This site on an ACB domain-containing protein from Bangiophyceae posed a mixed chemical problem. A glycine-rich loop presented a leucine and a phenylalanine that invited burial, while the neighbouring helices carried lysines and glutamates, which are costly to strip of water unless given polar partners.

Target sequence: MSLEQTFNKAAEEVKKLSSASNEDKLELYGYFKQAKEGDCSTQKPGGLFNQKEKAKWNAWNSKKGTSKEDAQRKYIEKVDQLCGTQFLQNVS

Starting antibody Fv: VH: DVQLQESGPSLVKPSQTLSLTCSVTGDSVRDHFWSWIRKFPGNRLEYMGYVYSEGFTEYNPSLKSRISITRDTSKNQYYLDLNSVTTEDTATYYCANLKKSYWGQGTLVTVSA VL: DIVLTQSPATLSVTPGNSVSLSCRASQSVGNQLHWYQQKSHESPRLLIKYASTRHSGIPSRFRGRGRGTRFRLSINSVETEDFGMYFCQQIKYDPATFGGGTKLEIK

Nothing here was measured: all structures and outcomes came from computational prediction. Numbering is sequential along each chain, and each mutant was built on and compared with the reference, the best design up to that point.

The starting heavy-chain CDR-H2 lay across the target's helices, while CDR-H3 and light-chain CDR-L3 met the loop around target Leu48 and Phe49.

## Mutant 1

Heavy-chain S53G and L98D with light-chain D94T were predicted to be strongly affinity-lowering. No reliable pose emerged. Heavy-chain Ser53 had hydrogen-bonded to target Asn22, and Leu98 had packed against target Phe49. Light-chain Asp94 had bonded to the backbone of target Gly47 and formed a salt bridge with target Lys54. Removing that charge while placing another beside a phenyl ring could both have hurt.

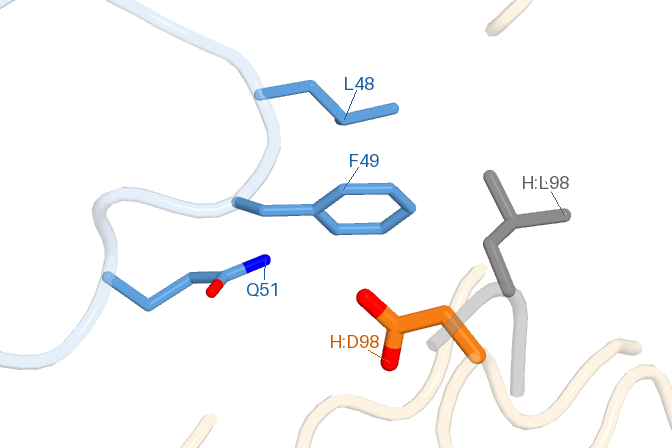
Heavy-chain L98D, laid onto the earlier pose, near target Leu48, Phe49 and Gln51, with the old side chain gray, the new one orange and the target blue. In every panel, a dashed line is a polar contact in that particular model; the text goes by what most predictions agree on, which may be fewer bonds.

## Mutant 2

Following heavy-chain S53D and E54L and light-chain K92Q, the binder was expected to bind about as tightly as the reference, which stayed. Heavy-chain Asp53 kept the hydrogen bond to target Asn22. Glu54 had touched target Asn22, Glu23 and Leu26, but Leu54 reached only Glu23. Light-chain Gln92 lost the backbone bond to target Gly47, with no evident net cost.

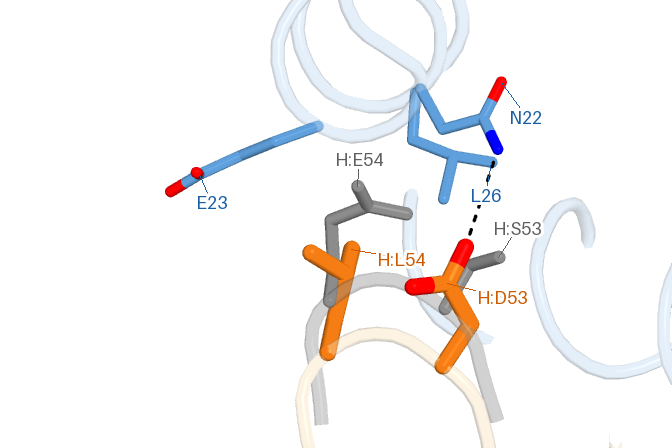
Heavy-chain E54L and S53D beside target Asn22, Glu23 and Leu26.

## Mutant 3

For heavy-chain F33T and E58P with light-chain Q89V, the prediction was a large loss of affinity. The complex could not be placed with confidence. Heavy-chain Phe33 had rested on target Phe49 and Gln51, while light-chain Gln89 had only grazed target Leu48. Proline could not replace the salt bridges from heavy-chain Glu58 to target Lys44 and Lys54, one plausible cause.

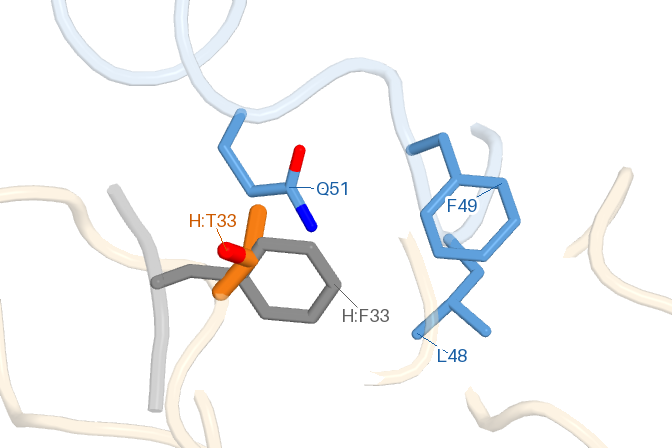
Heavy-chain F33T, laid onto the earlier pose, near target Leu48, Phe49 and Gln51.

## Mutant 4

With heavy-chain L98N and light-chain Y50L included, the binder was predicted to underperform the reference. Heavy-chain Asn98 still met target Phe49, but a polar amide was probably a poorer partner for the ring than leucine. Light-chain Leu50 also gave up the tyrosine's faint contact with that ring.

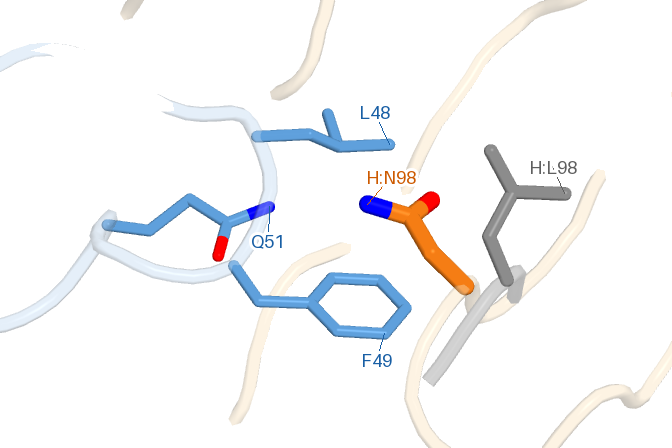
Heavy-chain L98N beside target Leu48, Phe49 and Gln51.

## Mutant 5

Checked in silico, heavy-chain F33M and L98K looked like a major downgrade. No dependable pose was found. Both original side chains had packed against target Phe49, so the mutant changed two of its partners at once, perhaps forcing a charge into a nonpolar contact.

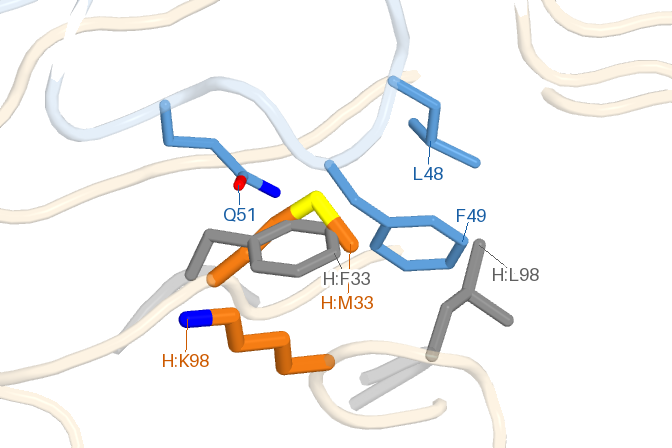
Heavy-chain F33M and L98K near target Leu48, Phe49 and Gln51.

## Mutant 6

Heavy-chain Y50E and S53G with light-chain D94T were modelled as sharply affinity-lowering. The pose was again uncertain. The substitutions removed the heavy-chain Tyr50 ring from target Gln51, the Ser53 hydroxyl from target Asn22 and the light-chain carboxylate from target Lys54. Their effects could not be separated.

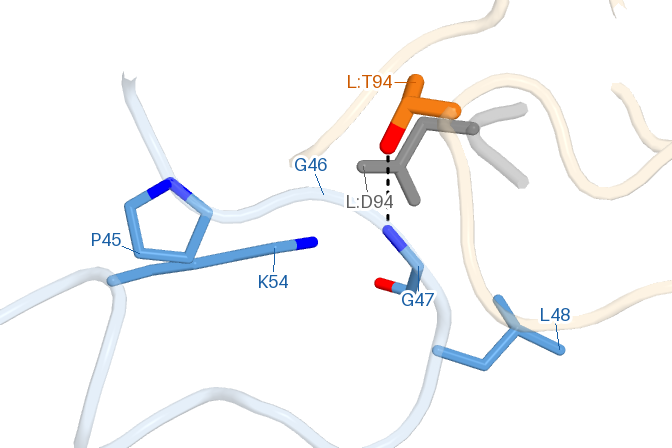
Light-chain D94T near target Pro45, Gly46, Gly47, Leu48 and Lys54.

## Mutant 7

Following heavy-chain F33Y and Y52R and light-chain D94T, the binder was expected to bind far less tightly. It had no trustworthy pose. Heavy-chain Tyr52 had lain against target Gln51, Lys52 and Ala55, where arginine might have met repulsion, and Tyr33 added a hydroxyl to a ring that had touched target Phe49. D94T again accompanied a lost pose, though never alone.

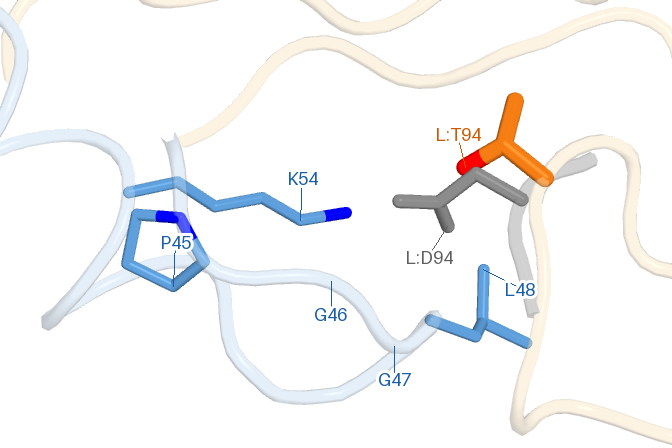
Light-chain D94T, laid onto the earlier pose, near target Pro45, Gly46, Gly47, Leu48 and Lys54.

## Mutant 8

For heavy-chain S53L, E54L and F56Y, the prediction was a gain of affinity, and this mutant became the reference. Leu53 traded the hydrogen bond to target Asn22 for packing against Asn22, Glu23 and Leu26. Leu54 touched target Glu23 and Leu26 and bonded to Glu23 through its backbone. Tyr56 left target Lys54, kept Ala55 and Asn58, and reached Leu26 and Ala59, hydrogen-bonding to the Ala59 backbone.

Heavy-chain Arg30 and Arg71 also gained salt bridges to target Glu23, outweighing, it seemed, contacts lost at target Gln51 and Gly47. Removing a nearby acid may have helped, but E54L had brought no net gain in mutant 2, so the credit belonged to the combination.

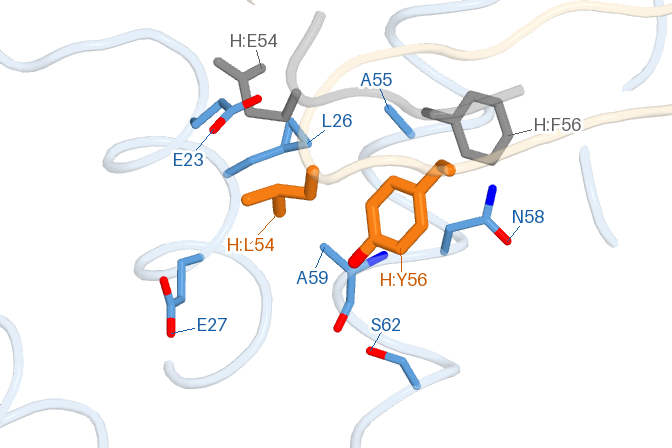
Heavy-chain F56Y and E54L among target Glu23, Leu26, Glu27, Ala55, Asn58, Ala59 and Ser62.

## Mutant 9

With heavy-chain F33G and E58D included, the binder was predicted to outbind the reference, and replaced it. Gly33 gave up the ring's packing on target Phe49 and barely reached Gln51, while the shorter Asp58 kept both bridges to target Lys44 and Lys54. Heavy-chain Tyr50 gained target Leu48 and Gln51, and light-chain Asp94 gained target Gly46. Less bulk may have let the target loop settle better, although heavy-chain Leu53 lost target Leu26 and Tyr56 lost its hydrogen bond.

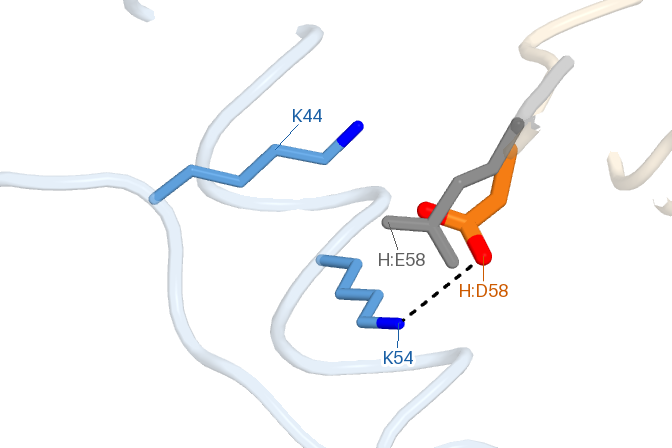
Heavy-chain E58D beside target Lys44 and Lys54.

## Mutant 10

Checked in silico, heavy-chain G33F and L54E looked like a steep downgrade. Phe33 regained target Phe49 and Gln51, but heavy-chain Tyr50 lost target Leu48. Glu54 lacked the leucine's backbone bond to target Glu23 and its packing on Glu27, and heavy-chain Arg30 parted from Glu23. Both renewed crowding and an acid facing acids were plausible causes.

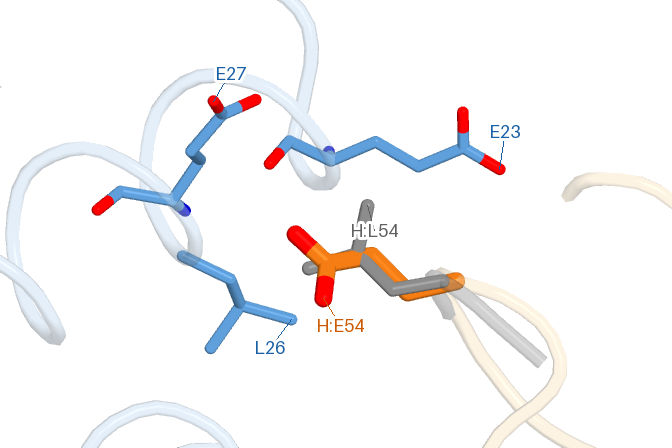
Heavy-chain L54E beside target Glu23, Leu26 and Glu27.

## Mutant 11

Heavy-chain G33N, Y52W and L54Y were computed to be strongly affinity-lowering. Asn33 packed against target Gln51, and Trp52 kept target Gln51 and Lys52 but lost Ala55. Tyr54 hydrogen-bonded to target Asn22 while abandoning Leu26, Glu27 and the backbone bond to Glu23. Heavy-chain Arg30 and Tyr50 lost the same contacts as in mutant 10, suggesting that the larger side chains had disturbed the fit.

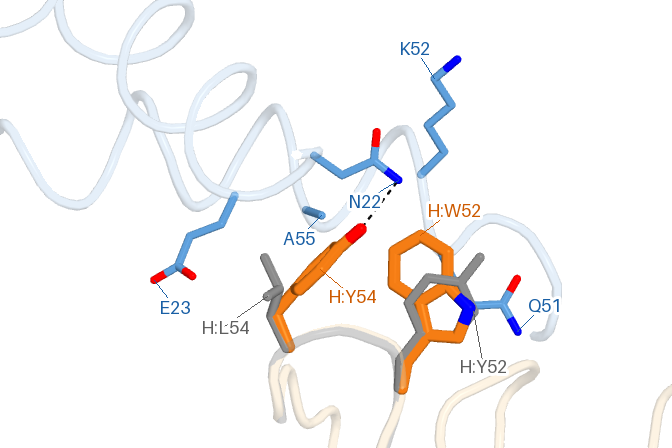
Heavy-chain L54Y and Y52W near target Asn22, Glu23, Gln51, Lys52 and Ala55, with the old binder laid onto the new pose.

## Mutant 12

Following heavy-chain Y52T and light-chain Y50I and D94M, the binder was expected to bind much less tightly. No convincing pose remained. Threonine probably could not span target Gln51, Lys52 and Ala55 as tyrosine had, and methionine offered no charge for target Lys54. Light-chain Tyr50 had only brushed target Phe49.

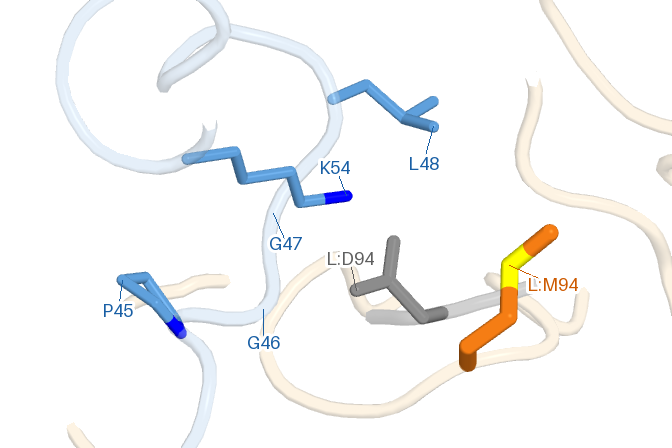
Light-chain D94M near target Pro45, Gly46, Gly47, Leu48 and Lys54.

## Mutant 13

For heavy-chain G33K, L53Y and L98F, the prediction was a large loss of affinity. The binder could not be placed reliably. All three substitutions added bulk: position 33 near target Gln51, position 53 against target Asn22 and Glu23, and position 98 against target Leu48 and Phe49. Crowding was possible at any of them.

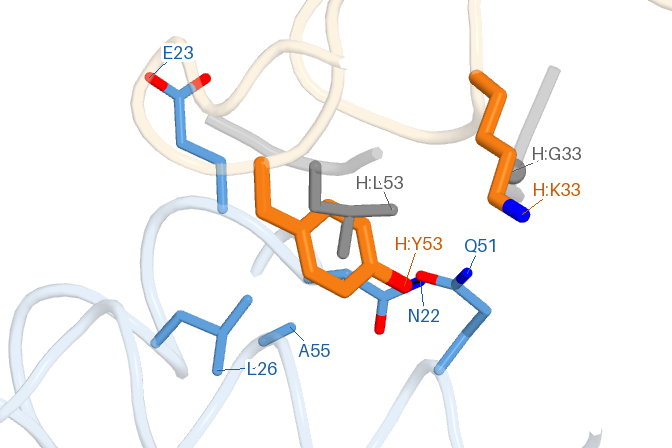
Heavy-chain L53Y and G33K near target Asn22, Glu23, Leu26, Gln51 and Ala55.

## Mutant 14

With heavy-chain L54R and Y56L and light-chain I91V included, the binder was predicted to fall far short of the reference. Heavy-chain Arg54 kept the contacts with target Glu23 and Leu26 and formed a salt bridge to Glu27, while light-chain Val91 preserved the isoleucine's contacts with target Leu48 and Phe49. Heavy-chain Leu56, however, no longer reached target Leu26 or Ala59. That lost coverage may have mattered, and neither the new bridge nor gains at heavy-chain Gly33 and Leu53 rescued the mutant.

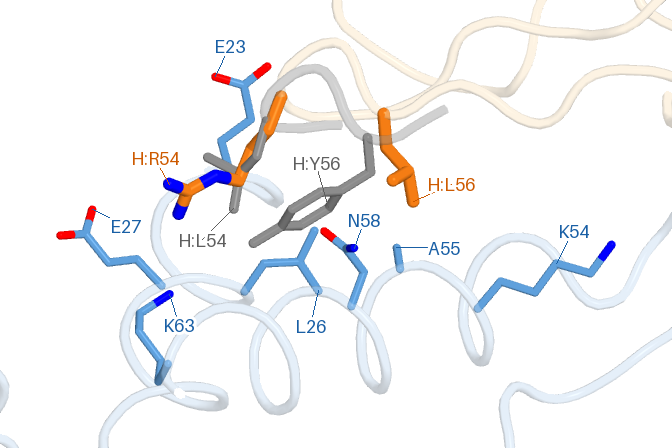
Heavy-chain Y56L and L54R among target Glu23, Leu26, Glu27, Lys54, Ala55, Asn58 and Lys63.

## Mutant 15

Checked in silico, light-chain I91S, Y93S and A96S looked like an upgrade, and were carried forward as the new reference. Ser91 kept the backbone bond to target Leu48 and the packing on Leu48 and Phe49. Ser96 touched Leu48 as alanine had, and position 93 made no steady contact before or after. The unchanged contacts did not explain the gain.

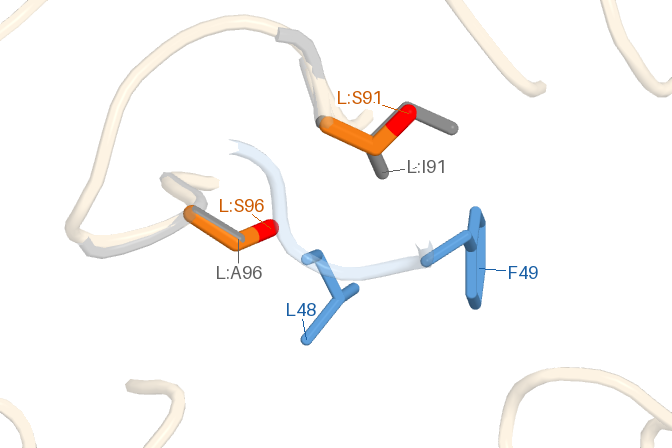
Light-chain I91S and A96S beside target Leu48 and Phe49.

## Mutant 16

Heavy-chain L54E and Y56F with light-chain S96A were predicted to be severely affinity-lowering. Heavy-chain Glu54 kept the backbone bond to target Glu23 but brought its charge close to Glu27, a likely repulsion. Phe56 touched target Lys54 in place of Leu26 and Ala59, and heavy-chain Arg30 and Leu53 lost their packing on target Glu23. Light-chain Ala96 still met target Leu48, so the visible damage lay mostly along the helices.

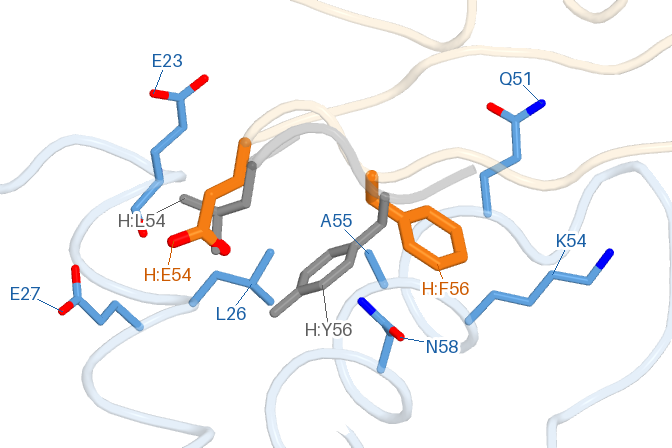
Heavy-chain Y56F and L54E among target Glu23, Leu26, Glu27, Gln51, Lys54, Ala55 and Asn58.

## Mutant 17

Following heavy-chain G33F and K99P, the binder was expected to bind far less tightly. Phe33 again met target Phe49 and Gln51, and Pro99 touched Phe49 as lysine had. Heavy-chain Tyr50 left target Gln51 to hydrogen-bond with Lys54 and the Leu48 backbone, Tyr52 shifted from target Lys52 to Lys54, and Leu53 lost target Glu23. The restored ring may have displaced CDR-H2, though proline could also have strained CDR-H3.

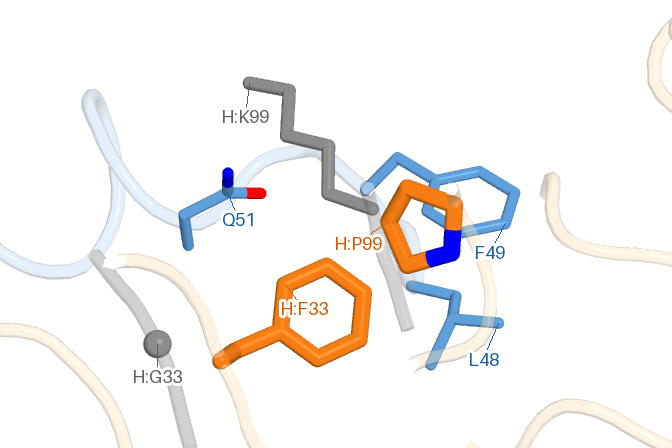
Heavy-chain G33F and K99P beside target Leu48, Phe49 and Gln51.

## Mutant 18

For heavy-chain L53K and Y56L with light-chain D94N, the prediction was a large loss of affinity. No credible pose was obtained. Lysine replaced the leucine against target Asn22 and Glu23, and leucine replaced the ring spanning target Leu26 to Ala59. Asparagine kept the shape of light-chain Asp94 without its charge for target Lys54, which may have contributed.

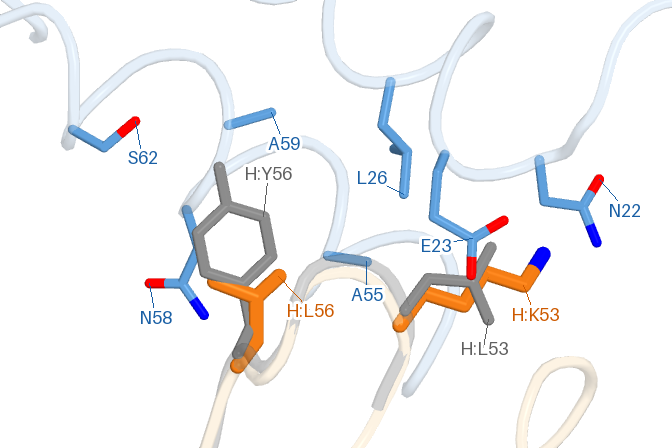
Heavy-chain Y56L and L53K near target Asn22, Glu23, Leu26, Ala55, Asn58, Ala59 and Ser62.

## What the predictions favored

Mutant 15 was the best design, with a confidently modelled interface and a predicted affinity far above the start. It combined heavy-chain F33G, S53L, E54L, F56Y and E58D with light-chain I91S, Y93S and A96S.

Final sequence: VH: DVQLQESGPSLVKPSQTLSLTCSVTGDSVRDHGWSWIRKFPGNRLEYMGYVYLLGYTDYNPSLKSRISITRDTSKNQYYLDLNSVTTEDTATYYCANLKKSYWGQGTLVTVSA VL: DIVLTQSPATLSVTPGNSVSLSCRASQSVGNQLHWYQQKSHESPRLLIKYASTRHSGIPSRFRGRGRGTRFRLSINSVETEDFGMYFCQQSKSDPSTFGGGTKLEIK

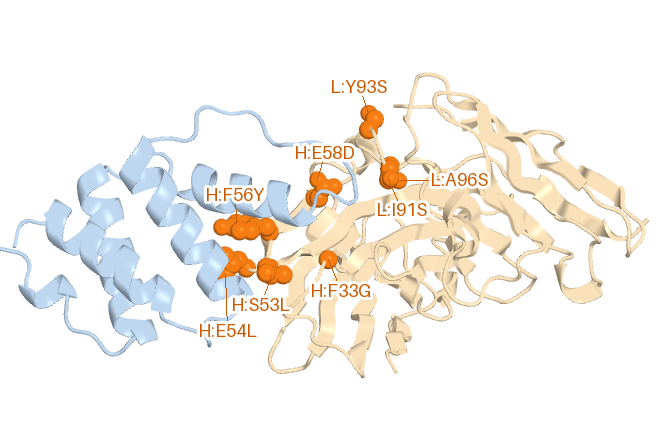
The whole final complex, with the target pale blue, the binder pale orange and side chains that differ from the start as orange spheres.

No substitution was tested alone, so these preferences were inferred from combinations. Along the target's helices, the predictions favored heavy-chain leucines at 53 and 54 over the Asn22 to Glu27 patch, with Arg30 and Arg71 pairing with target Glu23. They favored heavy-chain tyrosines at 52 and 56, the latter covering target Leu26, Ala55, Asn58 and Ala59. Target Lys44 and Lys54 were best served by acids, with heavy-chain Asp58 bridging both and light-chain Asp94 holding Lys54 and the Gly47 backbone.

Around target Leu48 and Phe49, the favored arrangement was heavy-chain Tyr47, Tyr50, Leu98 and Lys99 for packing, glycine at heavy-chain 33 for room, and small light-chain residues at 91 and 96, with the backbone of 91 bonded to Leu48.

The changes to avoid were neutralizing light-chain Asp94, replacing heavy-chain Tyr52, Tyr56 or Leu98, refilling heavy-chain position 33 and returning an acid to heavy-chain 54. Each appeared only in mutants predicted to bind more weakly.